# Side-chain changes in a minibinder against peptide deformylase

The target was bacterial peptide deformylase.

Target sequence: MAVRDVLLSGDPRLRQPSRAVPPSQFGGEVLFALVQDLRDTMAACDGAGLAAPQIGVPLRVVVFGISRNPRYPQAAPIAETVLVNPEVTPLDPELEAGEEGCLSVPGLRAAVPRWRRVRYAAFTPSGEPVVREVEGFHARVVQHECDHLAGILFTDRLG

Starting binder sequence: GGGGTPAEFRRLLRDYRRAYRAFVRAARAFHRKAREDGASDEELERYAERVRRLLREANRHWQKLVDRFPESAAELAWDVSD

This is the structural model for those sequences.
């Protein structure tokens, strides 16, 4: 378990699409160690979420969660969630603007339009399928983290 | 007898690859279903259950490879991604 360095905007690794985790790694120690590093790093930085490419690992893994976070004092809680190979689908054409920041873009917060409601489909680190429909801040967080897996930073979406 | 023959390895690898591909197809179908407008919870659960079953099957075949050919299995761990 380790706190890892978070890559900053300008690092070309943040722009590379991440690879899918192959099924042979589900339930494996390498994948579990990566997940723990993401959890530790997110906690140490007071992040609401973190994607594996942000610590230099180009795999489709994200973690997110918030119980109380000073950066988002109005946010409803999100149980700690780990998604492997996630796909996000909008359920509603409506966009909502909301404030975002990113551990990879320190010191900048800005309003970003996101789909108000999404479904995400993914796997746990052990390979169990997960599907959820979420809205509001939860939907915003999962869209933000999954953008990192495509090499997209929130600053790309400011308009 | 030892059970470390090249023919046995090829058979176990073929069985694993077949099971792995079936799991991958089911996982892709689960994702496709999850993208459908109006997909019901019951439909999604049926697809998820198929994924779980095929993952268990692929893991069973993988374990046979690990048990019989541990060095070869370690080399293969990342070979089968699509």
């Amino acid at each position: 378990m380790a706190v890892r360095d978070v890559l900053l905007s300008g690092d070309p690794r943040l722009r590379q699409p991440s690879r899918a985790v192959p099924p042979s790694q589900f339930g494996g120690e390498v994948l579990f160690a990566l997940v723990q590093d993401l959890r530790d790093t997110m906690a140490a930085c007071d992040g609401a979420g973190l994607a594996a490419p942000q610590i230099g690992v180009p795999l489709r893994v994200v973690v997110f969660g918030i119980s109380r976070n000073p950066r988002y004092p109005q946010a409803a809680p999100i149980a700690e969630t780990v998604l492997v190979n996630p796909e996000v689908t909008p359920l509603d054409p409506e966009l909502e603007a909301g404030e975002e920041g990113c551990l990879s873009v320190p010191g900048l917060r800005a309003a970003v339009p996101r789909w108000r409601r999404v479904r995400y489909a993914a796997f746990t680190p052990s390979g169990e399928p997960v599907v959820r429909e979420v809205e509001g801040f939860h939907a915003r967080v999962v869209q933000h983290e999954c953008d990192h897996l495509a090499g997209i930073l929130f600053t790309d979406r400011l308009g | 007898g030892g059970g470390g023959t090249p023919a046995e390895f090829r058979r176990l690898l073929r069985d694993y690859r077949r099971a792995y591909r079936a799991f991958v197809r089911a996982a892709r179908a689960f994702h496709r279903k999850a993208r459908e407008d109006g997909a019901s919870d019951e439909e999604l659960e049926r697809y998820a259950e198929r994924v779980r079953r095929l993952l268990r099957e692929a893991n069973r075949h993988w374990q046979k490879l690990v048990d019989r050919f541990p060095e070869s299995a370690a080399e293969l761990a990342w070979d089968v991604s699509d």

Every structure here, and every gain, loss or tie, was estimated by computation and not measured.

Trial 1. The change H31->V replaced a histidine in the binder's first helix that hydrogen-bonded to target E87 and to the backbone of N85 and A121. The variant scored about level with its parent, the starting design, and was not kept. Valine gave up those bonds but rested against target E87 and F123, while binder Y20 gained hydrogen bonds to the target backbone at P23 and S24. These new contacts may have offset the loss.

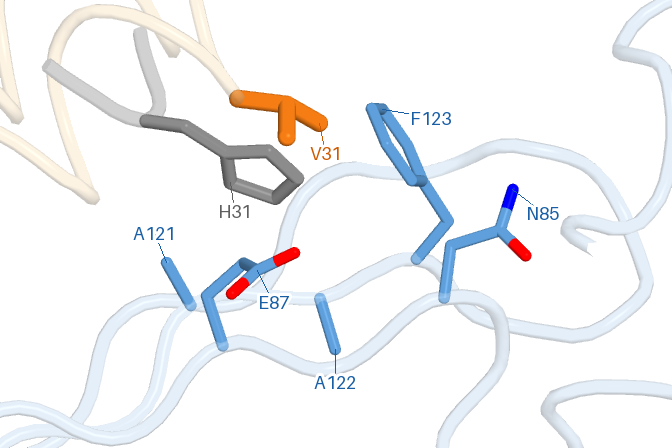
H31->V beside target N85, E87, A121 and F123, with the old side chain gray, the new one orange and target residues blue. Here and below, any dashes link polar atoms that lie close in one sampled model; the text counts only contacts that most of the models share.

Trial 2. H31->R was paired with A34->I, replacing the same histidine and a nearby alanine whose backbone hydrogen-bonded to target R119. The pair was inferior by the score. The binder could not be placed reliably on the target, so its new contacts were unknown. Either larger side chain might have crowded the interface.

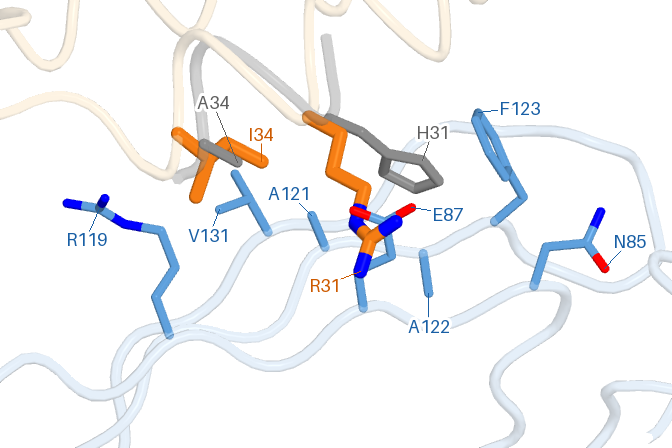
H31->R and A34->I, overlaid on the parent's pose near target E87, R119 and A121.

Trial 3. Y16->F and R35->Y both altered the first helix, where Y16 grazed target S24 and R35 formed a salt bridge with target E87. By the score, the result was inferior to the parent, and it gave no dependable binding pose. Tyrosine cannot supply arginine's positive charge, so the lost salt bridge was a plausible cause, though the two changes were not separated.

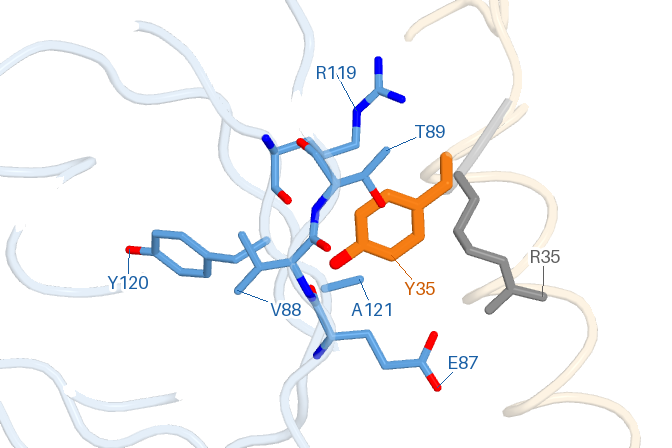
R35->Y, overlaid on the parent's pose near target E87, T89 and R119.

Trial 4. F30->V shrank a first-helix residue whose ring lay against target A121, F123, P129 and V131. This variant proved inferior by the score, and its position on the target was uncertain. Valine is also hydrophobic, but it was probably too short to span the patch that the ring had covered.

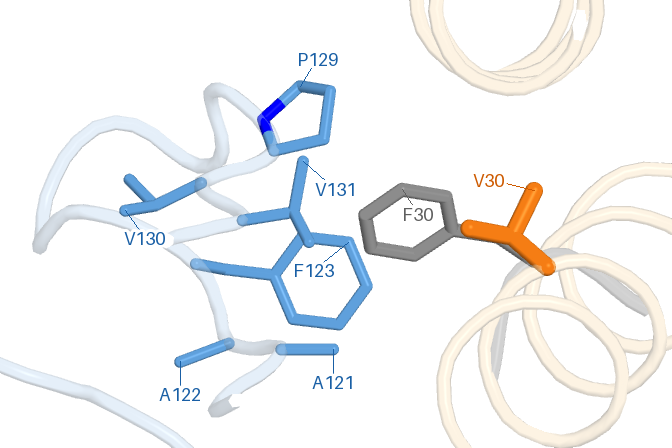
F30->V, superimposed on the parent's pose beside target A121, F123, P129 and V131.

Trial 5. A27->L enlarged a first-helix alanine that sat against target F123. The score rated it inferior, and no convincing complex emerged. Where a methyl group already reaches the target, a longer side chain can hold the whole helix away, which may have happened here.

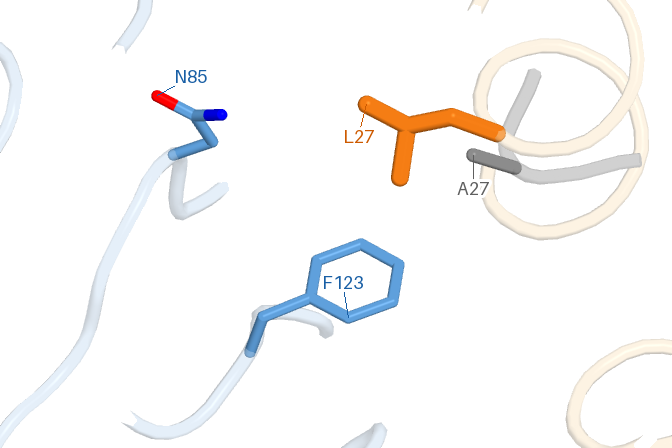
A27->L beside target N85 and F123.

Trial 6. Y16->L and A34->Q replaced the tyrosine that brushed target S24 and the alanine whose backbone bonded to target R119. Together they were inferior by the score and left the binder without a trustworthy placement. A backbone bond needs no particular side chain, so any harm from glutamine more likely came from its bulk. The leucine could also have contributed.

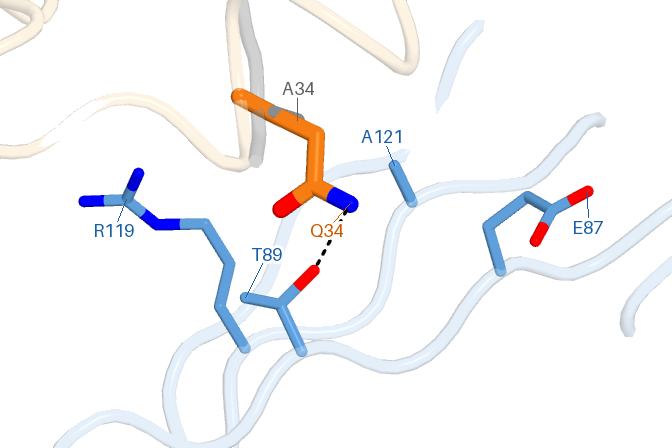
A34->Q near target E87, T89, R119 and A121.

Trial 7. In the second helix, A48->Y put a large ring where alanine had touched target P129. The design came out inferior by the score. No reliable pose was available to explain why, but the gap between this helix and the proline may have been too narrow for tyrosine.

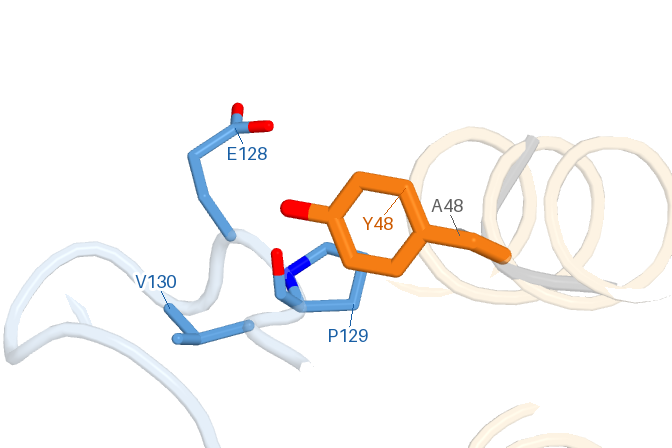
A48->Y, overlaid on the parent's pose beside target E128, P129 and V130.

Trial 8. Y16->A and A34->D returned to the binder positions next to target S24 and R119. The score placed this pair as inferior to the parent, with the binding geometry unresolved. Aspartate might seem a natural partner for the target's arginine, yet every variant that enlarged binder A34 had fared poorly. That suggested limited room, although each also carried a second change.

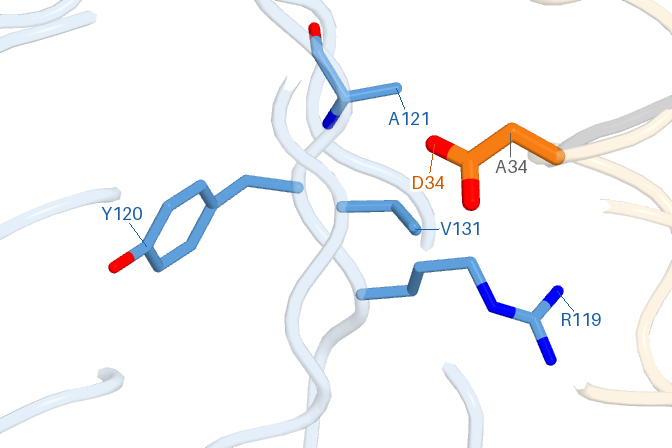
A34->D, superimposed on the parent's pose near target R119, A121 and V131.

Trial 9. F23->W enlarged a first-helix ring that rested on target P23 and F26. The variant was far superior by the score and became the parent. Tryptophan kept both contacts and also reached target F123, while binder L44 lost touch with target V131. The broader ring probably helped by joining two neighboring hydrophobic patches into one continuous contact.

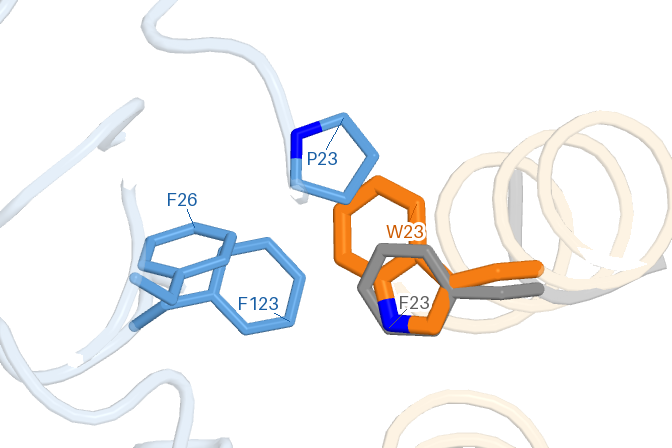
F23->W among target P23, F26 and F123.

Trial 10. A27->K put a long, charged side chain in place of the alanine facing target F123. It was far inferior by the score. Lysine still touched F123, but binder W23 no longer did. As with leucine at this position, size was the likely problem, perhaps compounded by a charge in nonpolar surroundings.

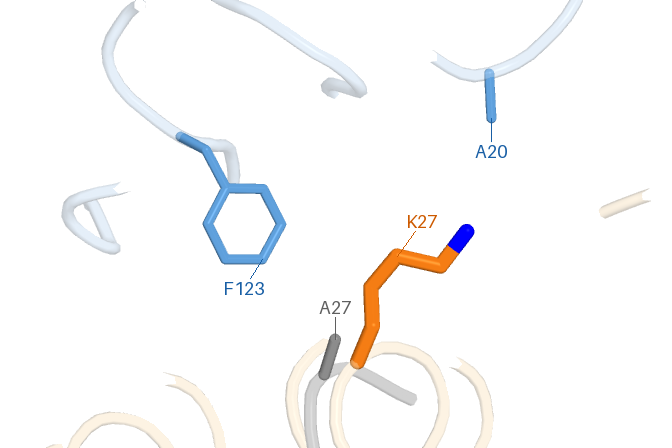
A27->K beside target A20 and F123.

Trial 11. A48->S and W78->Y changed the alanine against target P129 and a tryptophan in the binder's tail that touched target P22, Q25, V30 and L59. The combination was inferior by the score. Serine stayed against P129, whereas tyrosine made no lasting contact. The cost could have come from a hydroxyl beside the nonpolar proline, from the lost tail contacts, or from both.

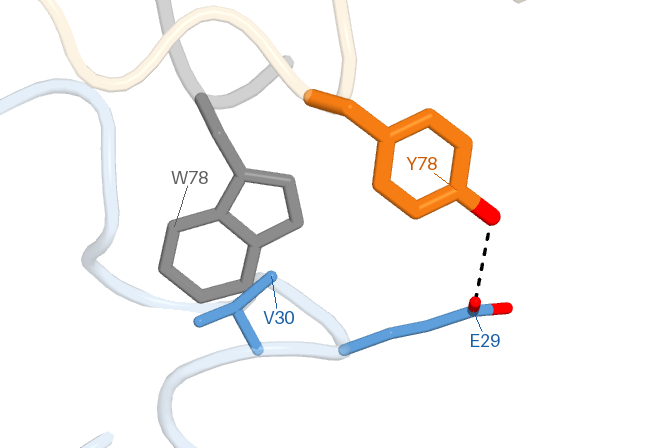
W78->Y near target E29 and V30, with the parent overlaid on the variant's pose.

Trial 12. E36->Q altered a loop residue whose backbone bonded to target R119, and L55->F altered a second-helix residue lying against target P23, F26 and G127. By the score, this design was inferior. The backbone bond survived, and binder L44 gained contacts with target R119 and V131. Phenylalanine, however, traded target P23 for S126, hinting that the flat ring fitted less well than leucine, though it was not tested alone.

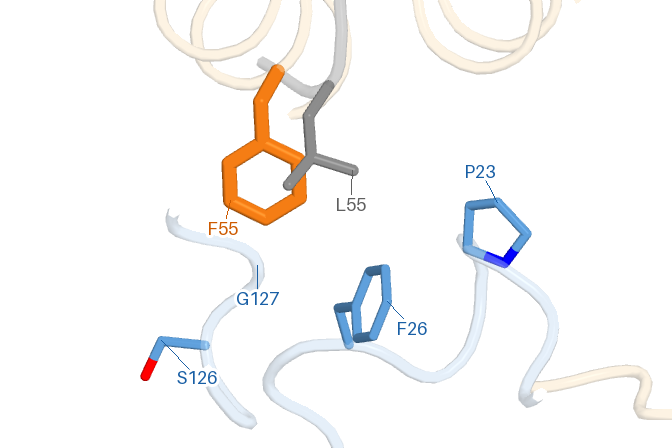
L55->F among target P23, F26, S126 and G127.

Trial 13. D37->L and D79->E replaced two aspartates, one in the loop after the first helix and one in the tail, neither in steady contact with the target. The pair was superior by the score, and both were carried forward. L37 settled against target L91, while E79 only skimmed target P22. The added hydrophobic contact seemed the likelier explanation, but the trial could not divide the credit.

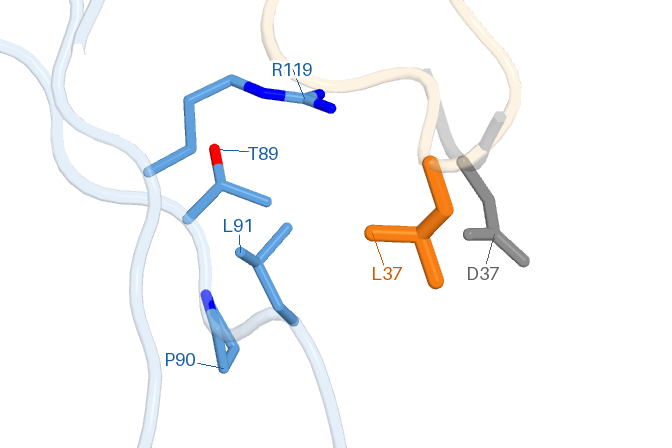
D37->L near target T89, P90, L91 and R119.

Trial 14. Y20->A trimmed a first-helix tyrosine resting on target P23, and N59->K lengthened a second-helix residue that just reached the same proline. The result, superior by the score, became the parent. Binder A20 still touched P23, and K59 lay against target S24 and hydrogen-bonded to the backbone of S24 and F26. Binder Y16, A58 and W78 gained contacts with target S24, P23 and V21, respectively. Lysine's reach toward backbone oxygens, a closer fit allowed by alanine, or both could have accounted for the gain.

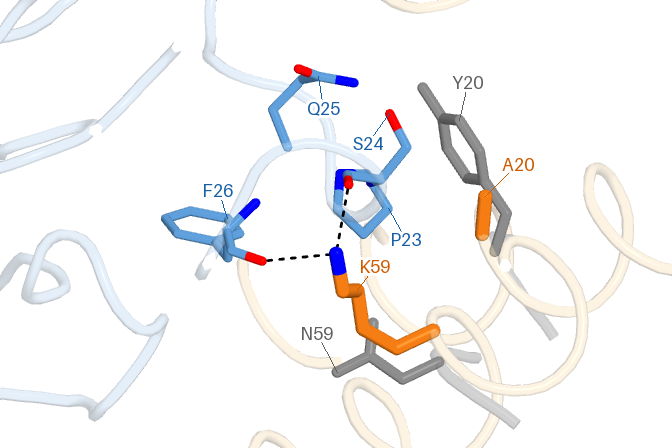
N59->K and Y20->A beside target P23, S24, Q25 and F26.

Trial 15. E36->V replaced the loop glutamate that bonded through its backbone to target R119. The score was essentially unchanged, and the parent stayed. Valine preserved the bond, as glutamine had, suggesting that the main chain mattered more here than the side chain.

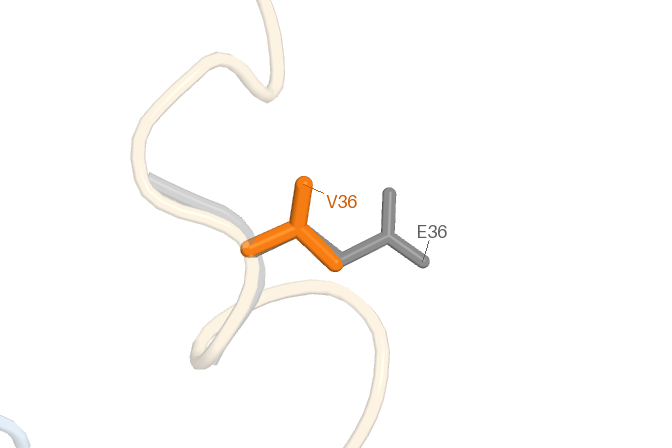
E36->V, with no target residue close enough to be drawn.

Trial 16. W23->F and A58->M changed the tryptophan spanning target P23, F26 and F123 and a second-helix alanine touching P23. This variant was inferior by the score. Methionine kept the proline contact, but phenylalanine fell short of F123, and binder Y16 and A20 lost their packing against the target. Given trial 9, the smaller ring probably contributed, though crowding by methionine could not be excluded.

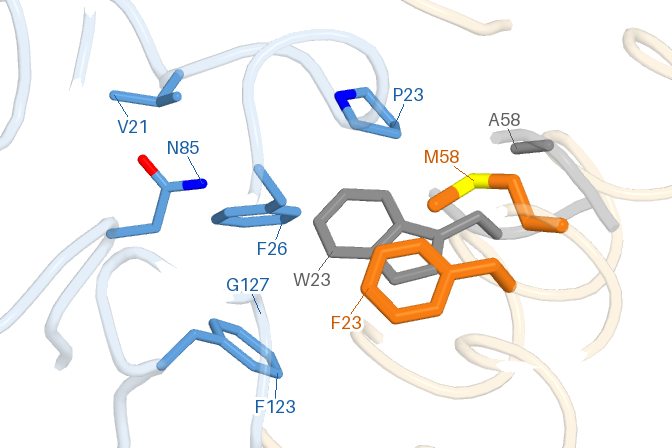
W23->F and A58->M near target P23, F26 and F123.

Trial 17. H31->F and W78->L replaced the histidine bonded to target N85, E87 and A121 and the tail tryptophan lying against target V21, P22, Q25, V30 and L59. The design roughly tied with the parent and was not adopted. Phenylalanine touched target E87, A121, A122 and F123, while leucine found no steady partner. As with valine at position 31, nonpolar packing may have stood in for the hydrogen bonds.

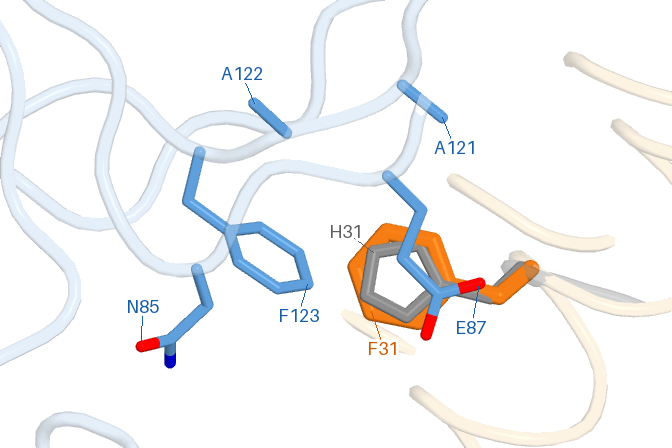
H31->F beside target E87, A121, A122 and F123.

Trial 18. W78->L was made alone, removing the ring that covered the patch around target Q25 and V30. It scored on a par with the parent, which was retained. Leucine only brushed target V30, and binder A77 lost its backbone bonds to target S24 and Q25. Meanwhile binder V80 gained a backbone bond to target R19 and contacts with P22 and Q25, so the tail appeared to compensate by rearranging.

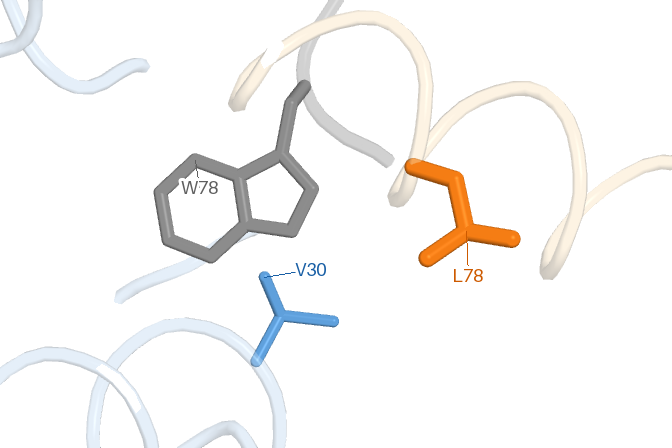
W78->L near target V30, with the parent overlaid on the variant's pose.

The best design overall came from trial 14. It carried Y20->A, F23->W, D37->L, N59->K and D79->E, was far superior to the start by the score, and had a confidently predicted interface.

Final binder sequence: GGGGTPAEFRRLLRDYRRAARAWVRAARAFHRKARELGASDEELERYAERVRRLLREAKRHWQKLVDRFPESAAELAWEVSD

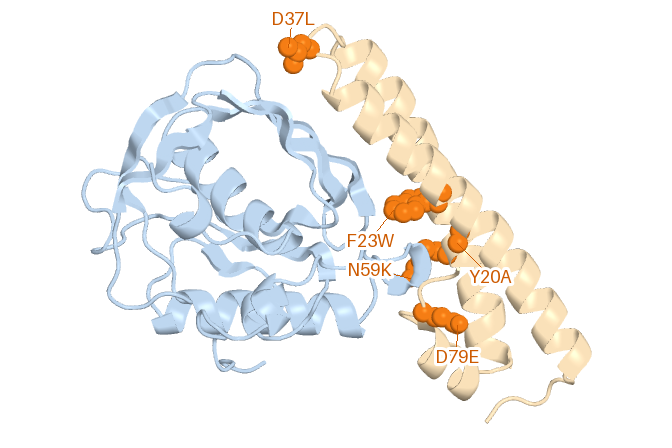
The whole final complex, with the target pale blue, the binder pale orange and side chains that differ from the start as orange spheres.

Against this target, the predictions favored large aromatic residues at the center of the binder's interface: W23 across target P23, F26 and F123, and F30 across target A121, F123, P129 and V131. Around them they favored leucine at binder position 55 and alanine at 27, 48 and probably 34. Toward the edges, the preferred design placed positively charged R35 against target E87, hydrophobic L37 against target L91, a small A20 against target P23, and K59 within bonding reach of the target backbone at S24 and F26. The evidence for these edge positions, and for 34 and 55, came only from paired changes.

The predictions were more permissive at binder position 31, which accepted valine or phenylalanine, at 36, which accepted valine, and at 78, which accepted leucine despite the tryptophan's many contacts. They argued against shrinking the rings at 23 and 30, adding bulk at 27 or 48, and, less certainly, giving up the positive charge at 35.